Q: The target is the molybdopterin synthase sulfur carrier subunit from Orbilia oligospora.

Target sequence: MASTFTVLYFASAHTYTGKSEDAVPGPMTVSKLFPYLEEKYPGFRKKVLGSCALSVNLDYVDLAEDSEREIQNGDEVGIIPPVSSG

Starting nanobody, numbered sequentially along the chain: QVQLVESGGGSVQAGGSLRLSCAASGYTSDIGLMAWFRQAPGKGDERVAVIVVSDDSTNYADSVKGRFTISQDNAKNTVYLQMNSLKPEDTALYYCASASRGPKGKSVKNWGQGTQVTVSS

Predicted complex (target, then binder):
């Protein structure tokens, strides 16, 4: 009986949090995830999350169009910062 | 469409090594993520490793950290899984997946058919 979903941190998200992953209590909508992570890691939204791509179970998620998509317990969410060198 | 073909599976004794390959073909230019999953008998799917194509950043399941390495060769559109120090519990069908980001954020996800890895004690 899963009570959390997993957040996977890549690149600068890994650097900022100091972790490769977190277990986050769910379910929660996509729109609530970034505020949750900001509370846990102050400054995260401005420094990292504002430019990140987001995936849920390898499905890329559009924060504007998919804001009400519910992340279920047992899901895996990827936090994927952009690359400056392109 | 992206097609994914795995290879490199087989039987090996515990403690041994195998290297899996996942060759991508078709419309590969928008692939952003590649991943390896495995399905053991009687168990659900497990994400083994993920690589971000653009910067080689990776993430591993705890069960394989320090033993498995995901890597890529972008010139060949191929992703690899180097599996060392294999254990019987690593026995599974290993398959790769890709995620492409399409227009307006629409995701395109593709799965390979898998390659069997059997680790005997």
């Amino acid at each position: 009986m899963a009570s959390t979903f997993t957040v996977l941190y890549f690149a600068s998200a890994h650097t900022y949090t100091g972790k490769s992953e977190d277990a986050v209590p769910g379910p929660m909508t996509v729109s609530k995830l970034f505020p949750y992570l900001e509370e846990k890691y102050p400054g995260f939204r401005k420094k990292v999350l504002g430019s990140c791509a987001l995936s849920v179970n390898l499905d890329y998620v559009d924060l504007a169009e998919d804001s009400e998509r519910e992340i279920q317990n047992g899901d895996e969410v990827g936090i994927i910062p952009p690359v400056s060198s392109g | 469409q992206v097609q994914l073909v795995e290879s490199g599976g087989g039987s090996v004794q515990a403690g041994g090594s195998l290297r899996l390959s996942c060759a991508a073909s078709g419309y590969t230019s928008d692939i952003g993520l590649m991943a390896w999953f495995r399905q053991a008998p009687g168990k659900g799917d497990e994400r083994v490793a993920v690589i971000v194509v653009s910067d080689d950043s990776t993430n591993y399941a705890d069960s394989v950290k320090g033993r498995f390495t995901i890597s890529q060769d972008n010139a060949k559109n191929t992703v690899y899984l180097q599996m060392n120090s294999l254990k019987p519990e690593d026995t599974a069908l290993y398959y790769c997946a890709s995620a492409s980001r399409g227009p307006k954020g629409k995701s395109v996800k593709n799965w390979g058919q898998g390659t069997q890895v059997t680790v005997s004690s």

A: All structures and outcomes described here are predictions from a structural model, unverified by measurement.

Q: Suppose the nanobody had D to Y at position 55, A to I at position 99 and K to L at position 109. Would it become a poorer binder?

A: Yes, a far poorer one is predicted. Originally, binder A99 rests against target L58 and Y60, while binder K109 touches target L58 and D59 and hydrogen-bonds to the backbone of target N57. Binder D55 only grazes the target. The variant cannot be placed reliably, so its contacts offer no explanation.

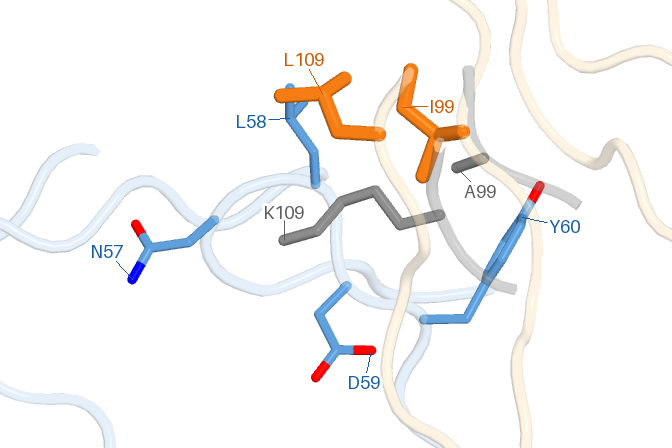
K to L at position 109 and A to I at position 99 near target N57 to Y60, with old side chains gray, new ones orange and target residues blue. Throughout, dashed lines are the polar contacts of just the one model drawn; the text goes by what most predictions agree on, which may be fewer bonds.

Q: Estimate whether S to N at position 57 improves, impairs, or maintains binding.

A: It likely impairs binding severely. Binder S57, in CDR2, sits against target F10 and A11. Asparagine hydrogen-bonds to the A11 backbone but loses F10, suggesting that the larger amide fits this spot poorly.

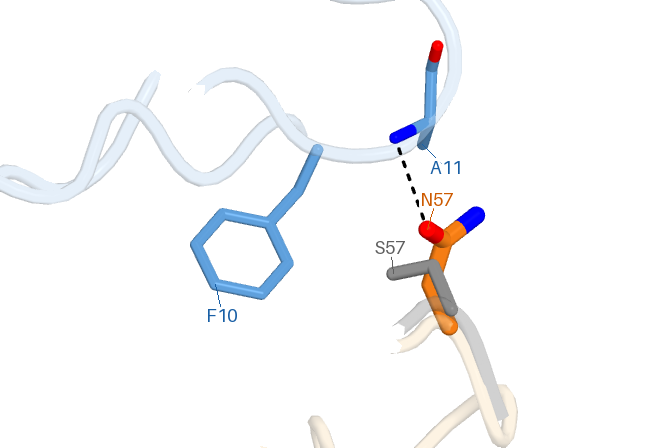
S to N at position 57, beside target F10 and A11.

Q: Quick check on S to Q at position 54, S to L at position 57 and K to Q at position 109: gain, loss, or wash?

A: A large predicted loss. Leucine keeps target F10 and A11 and adds V83, but binder Q54 finds no lasting partner. Binder Q109 retains the backbone hydrogen bond while losing target L58 and D59, and binder A99 loses target Y60. Removing a positive charge beside acidic D59 may hurt, though no mutation is isolated.

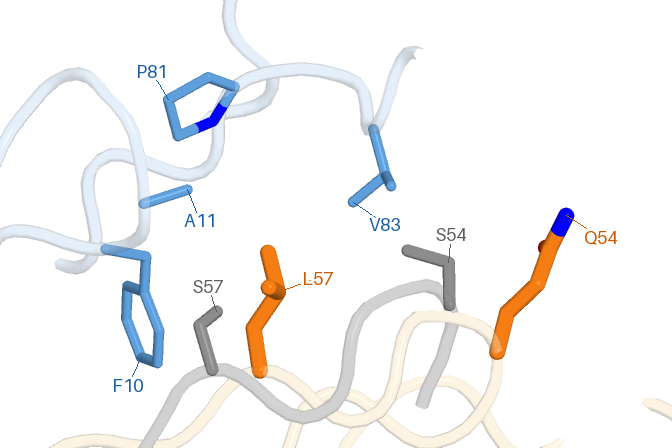
S to L at position 57 and S to Q at position 54, with target F10, A11, P81 and V83.

Q: Would S to A at position 100 make a poorer binder?

A: No, it is predicted to be about as good as before. Either residue at this CDR3 position only brushes target Y60, so the hydroxyl seems dispensable. Neighboring binder A99 loses its contact with Y60, and the mutation is not kept.

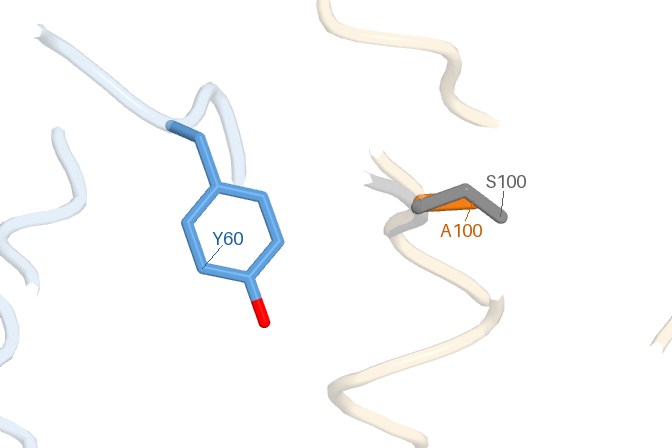
S to A at position 100, beside target Y60.

Q: What is your estimate for S to Y at position 54, P to R at position 103 and K to I at position 109?

A: They likely impair binding greatly. Of the three original binder residues, only K109 engages the target substantially, and isoleucine cannot reproduce its side-chain hydrogen bonding. That is a possible cause, but the variant has no dependable modelled arrangement to confirm it.

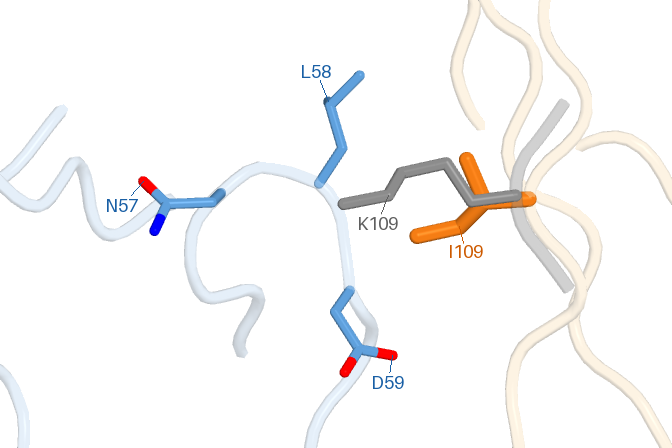
K to I at position 109, with target N57, L58 and D59.

Q: L to F at position 33: gain, loss, or wash?

A: A predicted loss. Binder L33, in CDR1, lies against target L58, Y60 and I80. Phenylalanine keeps these and adds target S55, but binder A99 loses target L58. The ring may crowd a hydrophobic patch that the two binder loops share.

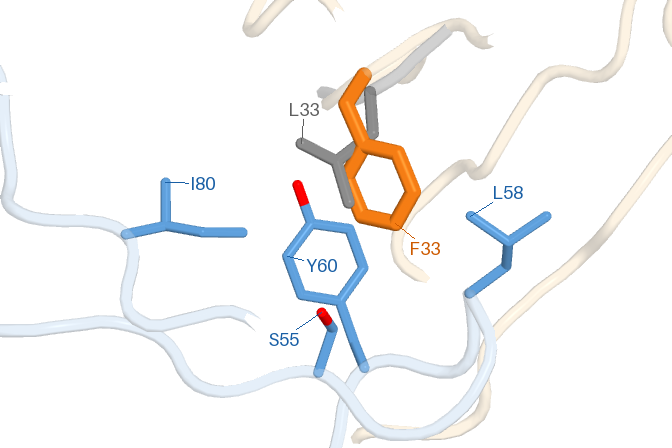
L to F at position 33, among target S55, L58, Y60 and I80.

Q: Suppose A to R at position 99 were present. Would the binder be poorer?

A: No, it is predicted to be better. Alanine touches target L58 and Y60; arginine gives up Y60 but forms a salt bridge with target D59, which plausibly drives the gain. Elsewhere, binder V50 reaches target L58, binder N59 switches its hydrogen bond from target S20 to E21, and binder R47 loses packing against target L8 and E76. This becomes the best design so far.

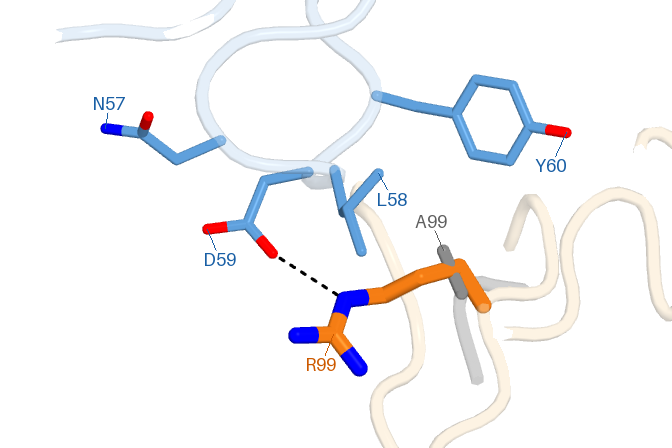
A to R at position 99, with target N57, L58, D59 and Y60.

Q: Estimate the effect of adding D to I at position 55, T to A at position 58 and S to G at position 100.

A: They likely improve binding, and all are carried forward. Where aspartate hardly reaches target A11, isoleucine settles against A11 and V83, and binder S57 gains a hydrogen bond to the A11 backbone. Binder positions 58 and 100 remain marginal, while binder S107 loses packing with target Y60. Matching a nonpolar side chain to a nonpolar surface may explain the gain, though the mutations come together.

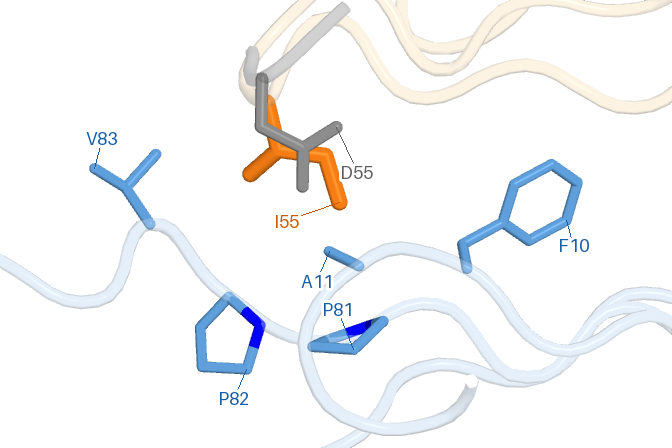
D to I at position 55, near target F10, A11 and P81 to V83.

Q: Gain, loss, or wash for D to S at position 30, S to P at position 54, R to A at position 99 and P to Y at position 103?

A: A predicted gain, making this the best design so far. Proline presses against target V83, which serine only skims. Restoring alanine trades arginine's salt bridge for contact with target Y60. Binder R101 gains a hydrogen bond to the backbone of target V61, binder S107 regains Y60, and target L58 meets binder K109 instead of L33 and V50. Binder positions 30 and 103 make no stable contact before or after, and the credit cannot be divided.

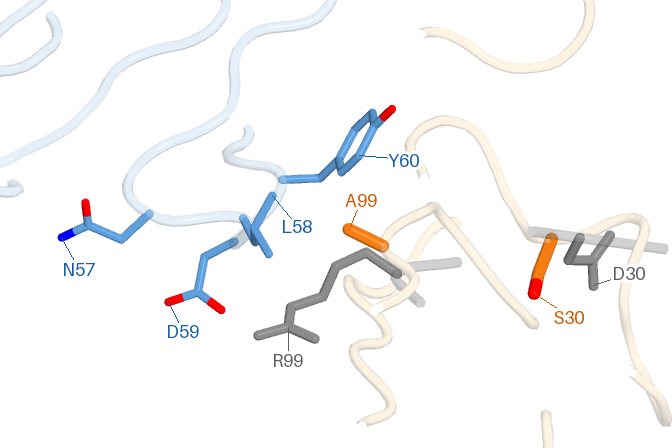
R to A at position 99 and D to S at position 30, with target N57 to Y60.

Q: Would I to Y at position 55 leave a poorer binder?

A: No, its expected binding is about the same. Isoleucine now touches only target V83. Tyrosine adds target A11 and a hydrogen bond to the backbone of target P81, but the extra contacts bring no clear benefit, so isoleucine stays.

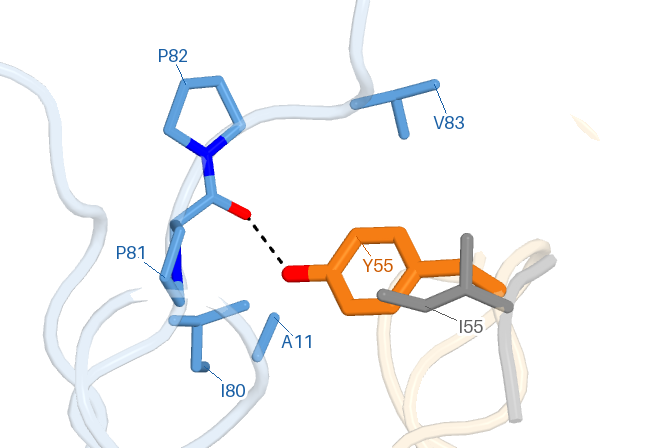
I to Y at position 55, near target A11 and I80 to V83.

Q: Do L to M at position 33, A to W at position 99 and K to Y at position 109 improve, impair, or maintain binding?

A: They likely impair it badly, leaving no trustworthy model of the complex. In the best design so far, these binder positions cover target L58, Y60 and I80, and binder K109 forms a salt bridge with target D59. Tyrosine removes that charge, and tryptophan may be too bulky, but both reasons are inferences.

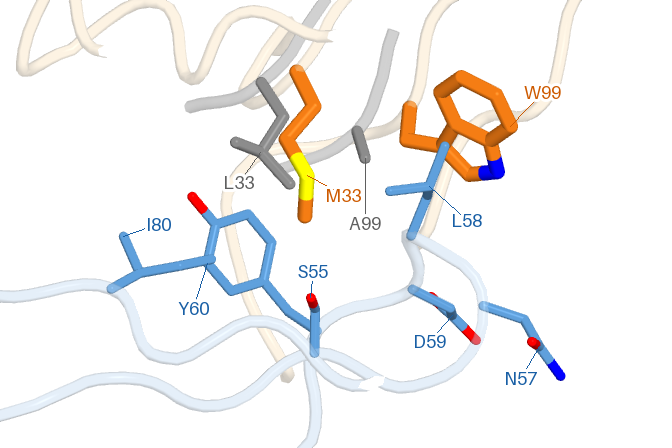
L to M at position 33 and A to W at position 99, around target L58, D59, Y60 and I80.

Q: Quick check on I to V at position 55, S to I at position 57 and K to L at position 109: gain, loss, or wash?

A: A large predicted loss. Binder I55, which touches target V83, is shortened. Nonpolar side chains replace binder S57, which hydrogen-bonds to target A11, and binder K109, which pairs with target D59. Losing those polar interactions could matter, but the variant's placement is too uncertain to tell.

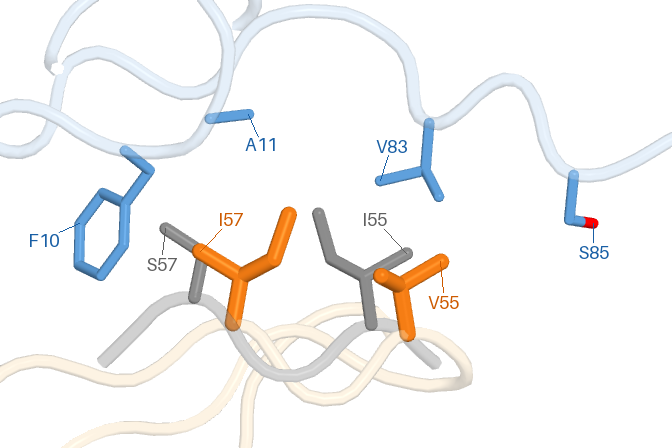
S to I at position 57 and I to V at position 55, with target F10, A11, V83 and S85.

Q: Suppose it had S to A at position 57, A to N at position 97 and G to S at position 100. A poorer binder?

A: Yes, a poorer one is predicted. Binder A57 keeps target F10 but loses A11 and its backbone hydrogen bond, as fits a missing hydroxyl. The other two positions stay peripheral. Binder A99 also loses target L58, and binder R101 its bond to target V61; new contacts from binder V50, S107 and K109 apparently do not compensate.

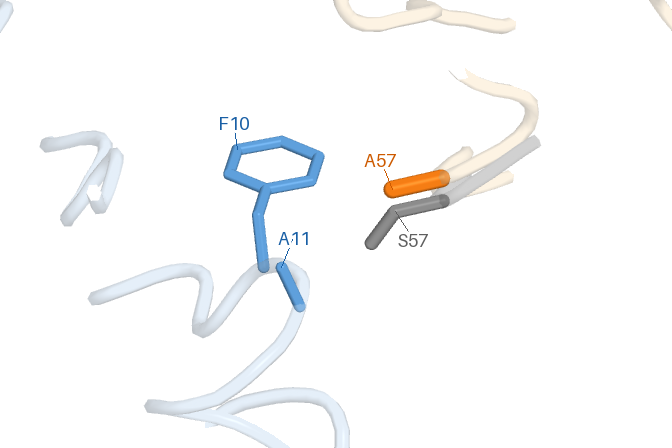
S to A at position 57, beside target F10 and A11.

Q: Estimate what S to P at position 57 does to binding.

A: It likely impairs binding sharply. Serine's close fit against target F10 and A11 dwindles to a glancing touch, and the hydrogen bond disappears. Proline has no hydrogen-bond donor and may also distort this part of CDR2.

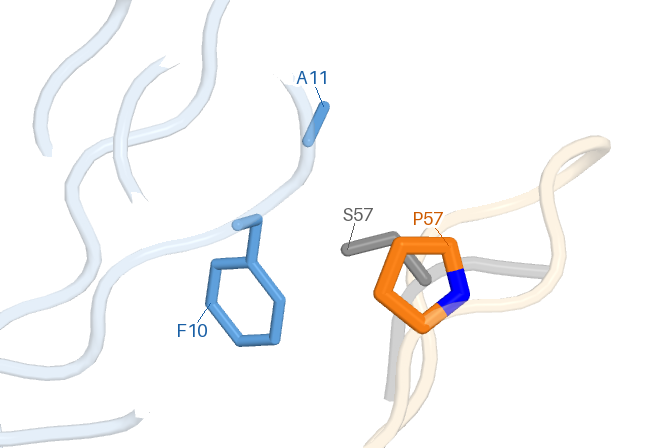
S to P at position 57, beside target F10 and A11.

Q: G to Y at position 32: gain, loss, or wash?

A: A large predicted loss. Glycine scarcely meets target Y60, whereas tyrosine lies against it and hydrogen-bonds to the backbone of target L58 and Y60. However, binder L33 loses target Y60 and I80, and contacts shift as far away as binder R47 and N59. The added ring may displace its neighbor from the hydrophobic patch.

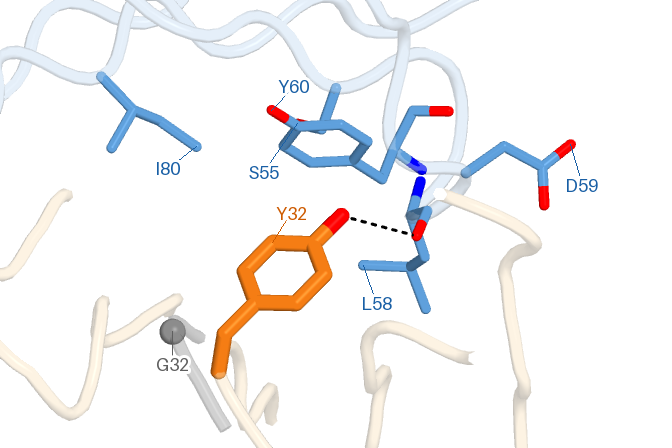
G to Y at position 32, with target S55, L58, D59, Y60 and I80.

Q: With R to L at position 101, would the binder be poorer?

A: No, it is modelled as about equally good. Leucine still leans on target Y60 but loses arginine's hydrogen bond to the backbone of target V61, suggesting that this bond is dispensable. Arginine stays.

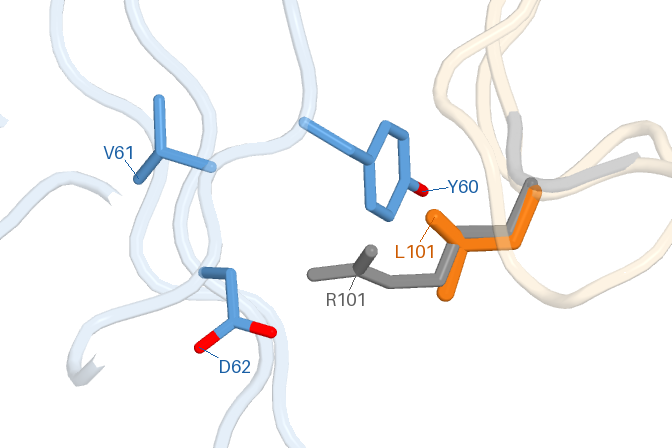
R to L at position 101, near target Y60, V61 and D62.

Q: What is your estimate for V to Y at position 52, P to A at position 54, S to N at position 107 and K to L at position 109?

A: They likely impair binding greatly. All four original residues touch the target: valine at F10 and I80, proline at V83, serine at Y60, and lysine at L58 and D59. Crowding by tyrosine or loss of the salt bridge could be responsible, but no reliable bound structure emerges to distinguish them.

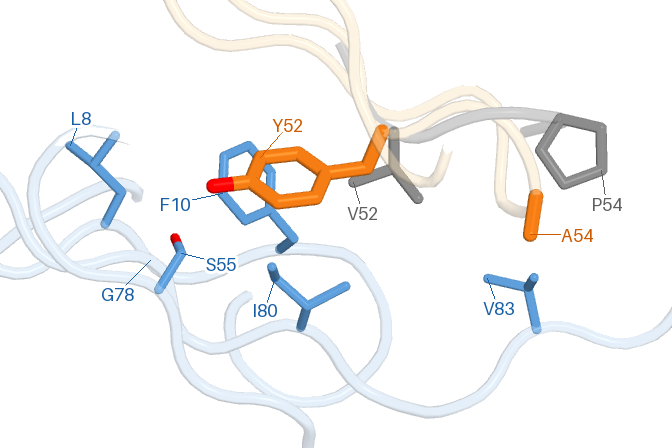
V to Y at position 52 and P to A at position 54, laid onto the earlier design's pose near target L8, F10, I80 and V83.

Q: And S to N at position 57, now in the best design so far: gain, loss, or wash?

A: A predicted loss. Asparagine keeps target F10 and the hydrogen bond to the backbone of target A11, but no longer fits closely against A11. In both backgrounds it loses packing with one of serine's two partners, so size seems to matter alongside hydrogen bonding.

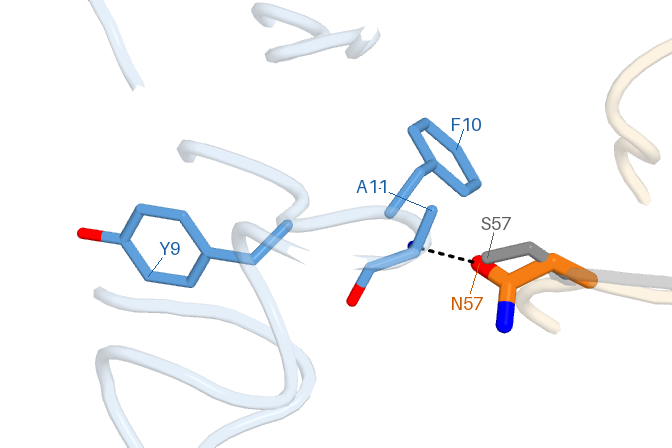
S to N at position 57, with target Y9, F10 and A11.

Q: Suppose it had L to M at position 33, S to N at position 57, A to S at position 97 and G to K at position 100. Would it be poorer?

A: Yes, it is predicted to be far poorer. Methionine adds target L58, but asparagine again loses packing with target A11, and binder positions 97 and 100 stay at the fringe. Despite some gains elsewhere, binder A99 loses target L58 and binder R101 its bond to target V61. Asparagine is unfavorable alone, and the other mutations may add to the cost.

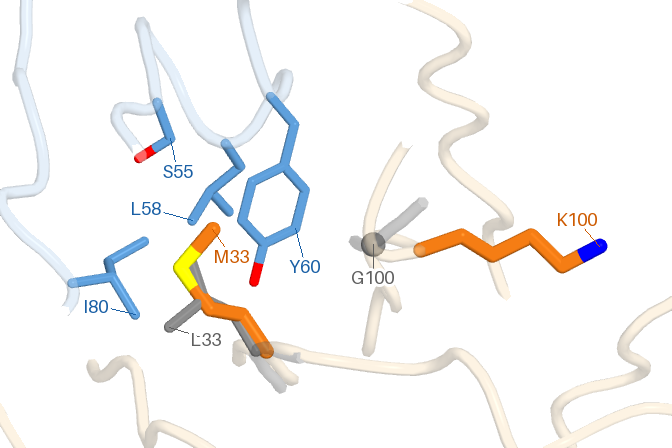
L to M at position 33 and G to K at position 100, with target S55, L58, Y60 and I80.

Q: Which design is best overall?

A: The one carrying S30, P54, I55, A58, G100 and Y103, with position 99 back at alanine. It is predicted to bind far better than the start, with a confidently modelled interface.

Its sequence: QVQLVESGGGSVQAGGSLRLSCAASGYTSSIGLMAWFRQAPGKGDERVAVIVVPIDSANYADSVKGRFTISQDNAKNTVYLQMNSLKPEDTALYYCASAGRGYKGKSVKNWGQGTQVTVSS

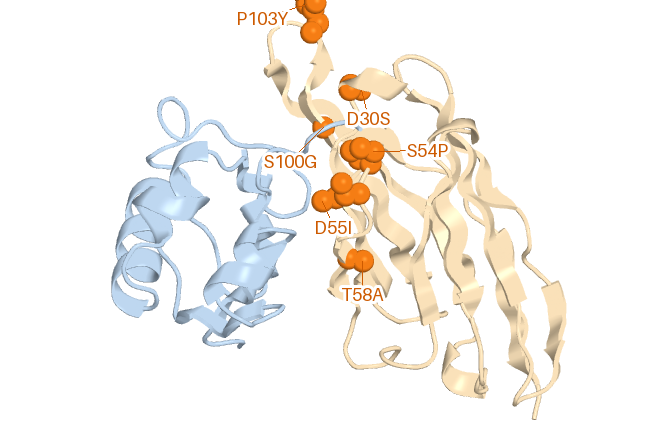
The whole final complex, with the target pale blue, the binder pale orange and side chains that differ from the start as orange spheres.

Q: What does this target want from a binder?

A: The predictions favor nonpolar coverage with a few well-placed polar groups. Binder V50 and V52 cover target F10, while P54 and I55 cover target V83, with tyrosine also tolerated at 55. Binder position 57 favors small, hydrogen-bonding serine against target F10 and A11.

Around target L58 and Y60, they favor binder L33, F37, A99 and S107, with arginine or leucine at 101. A positive charge near target D59 also appears useful: arginine at 99 helps the starting design, and every variant replacing binder K109 fares far worse, although each carries other mutations. Binder R47 and N59 supply polar partners for target E76 and E21.

The predictions argue against replacing binder S57 or K109, and against tyrosine at 32 or phenylalanine at 33, where new contacts come at the expense of existing ones.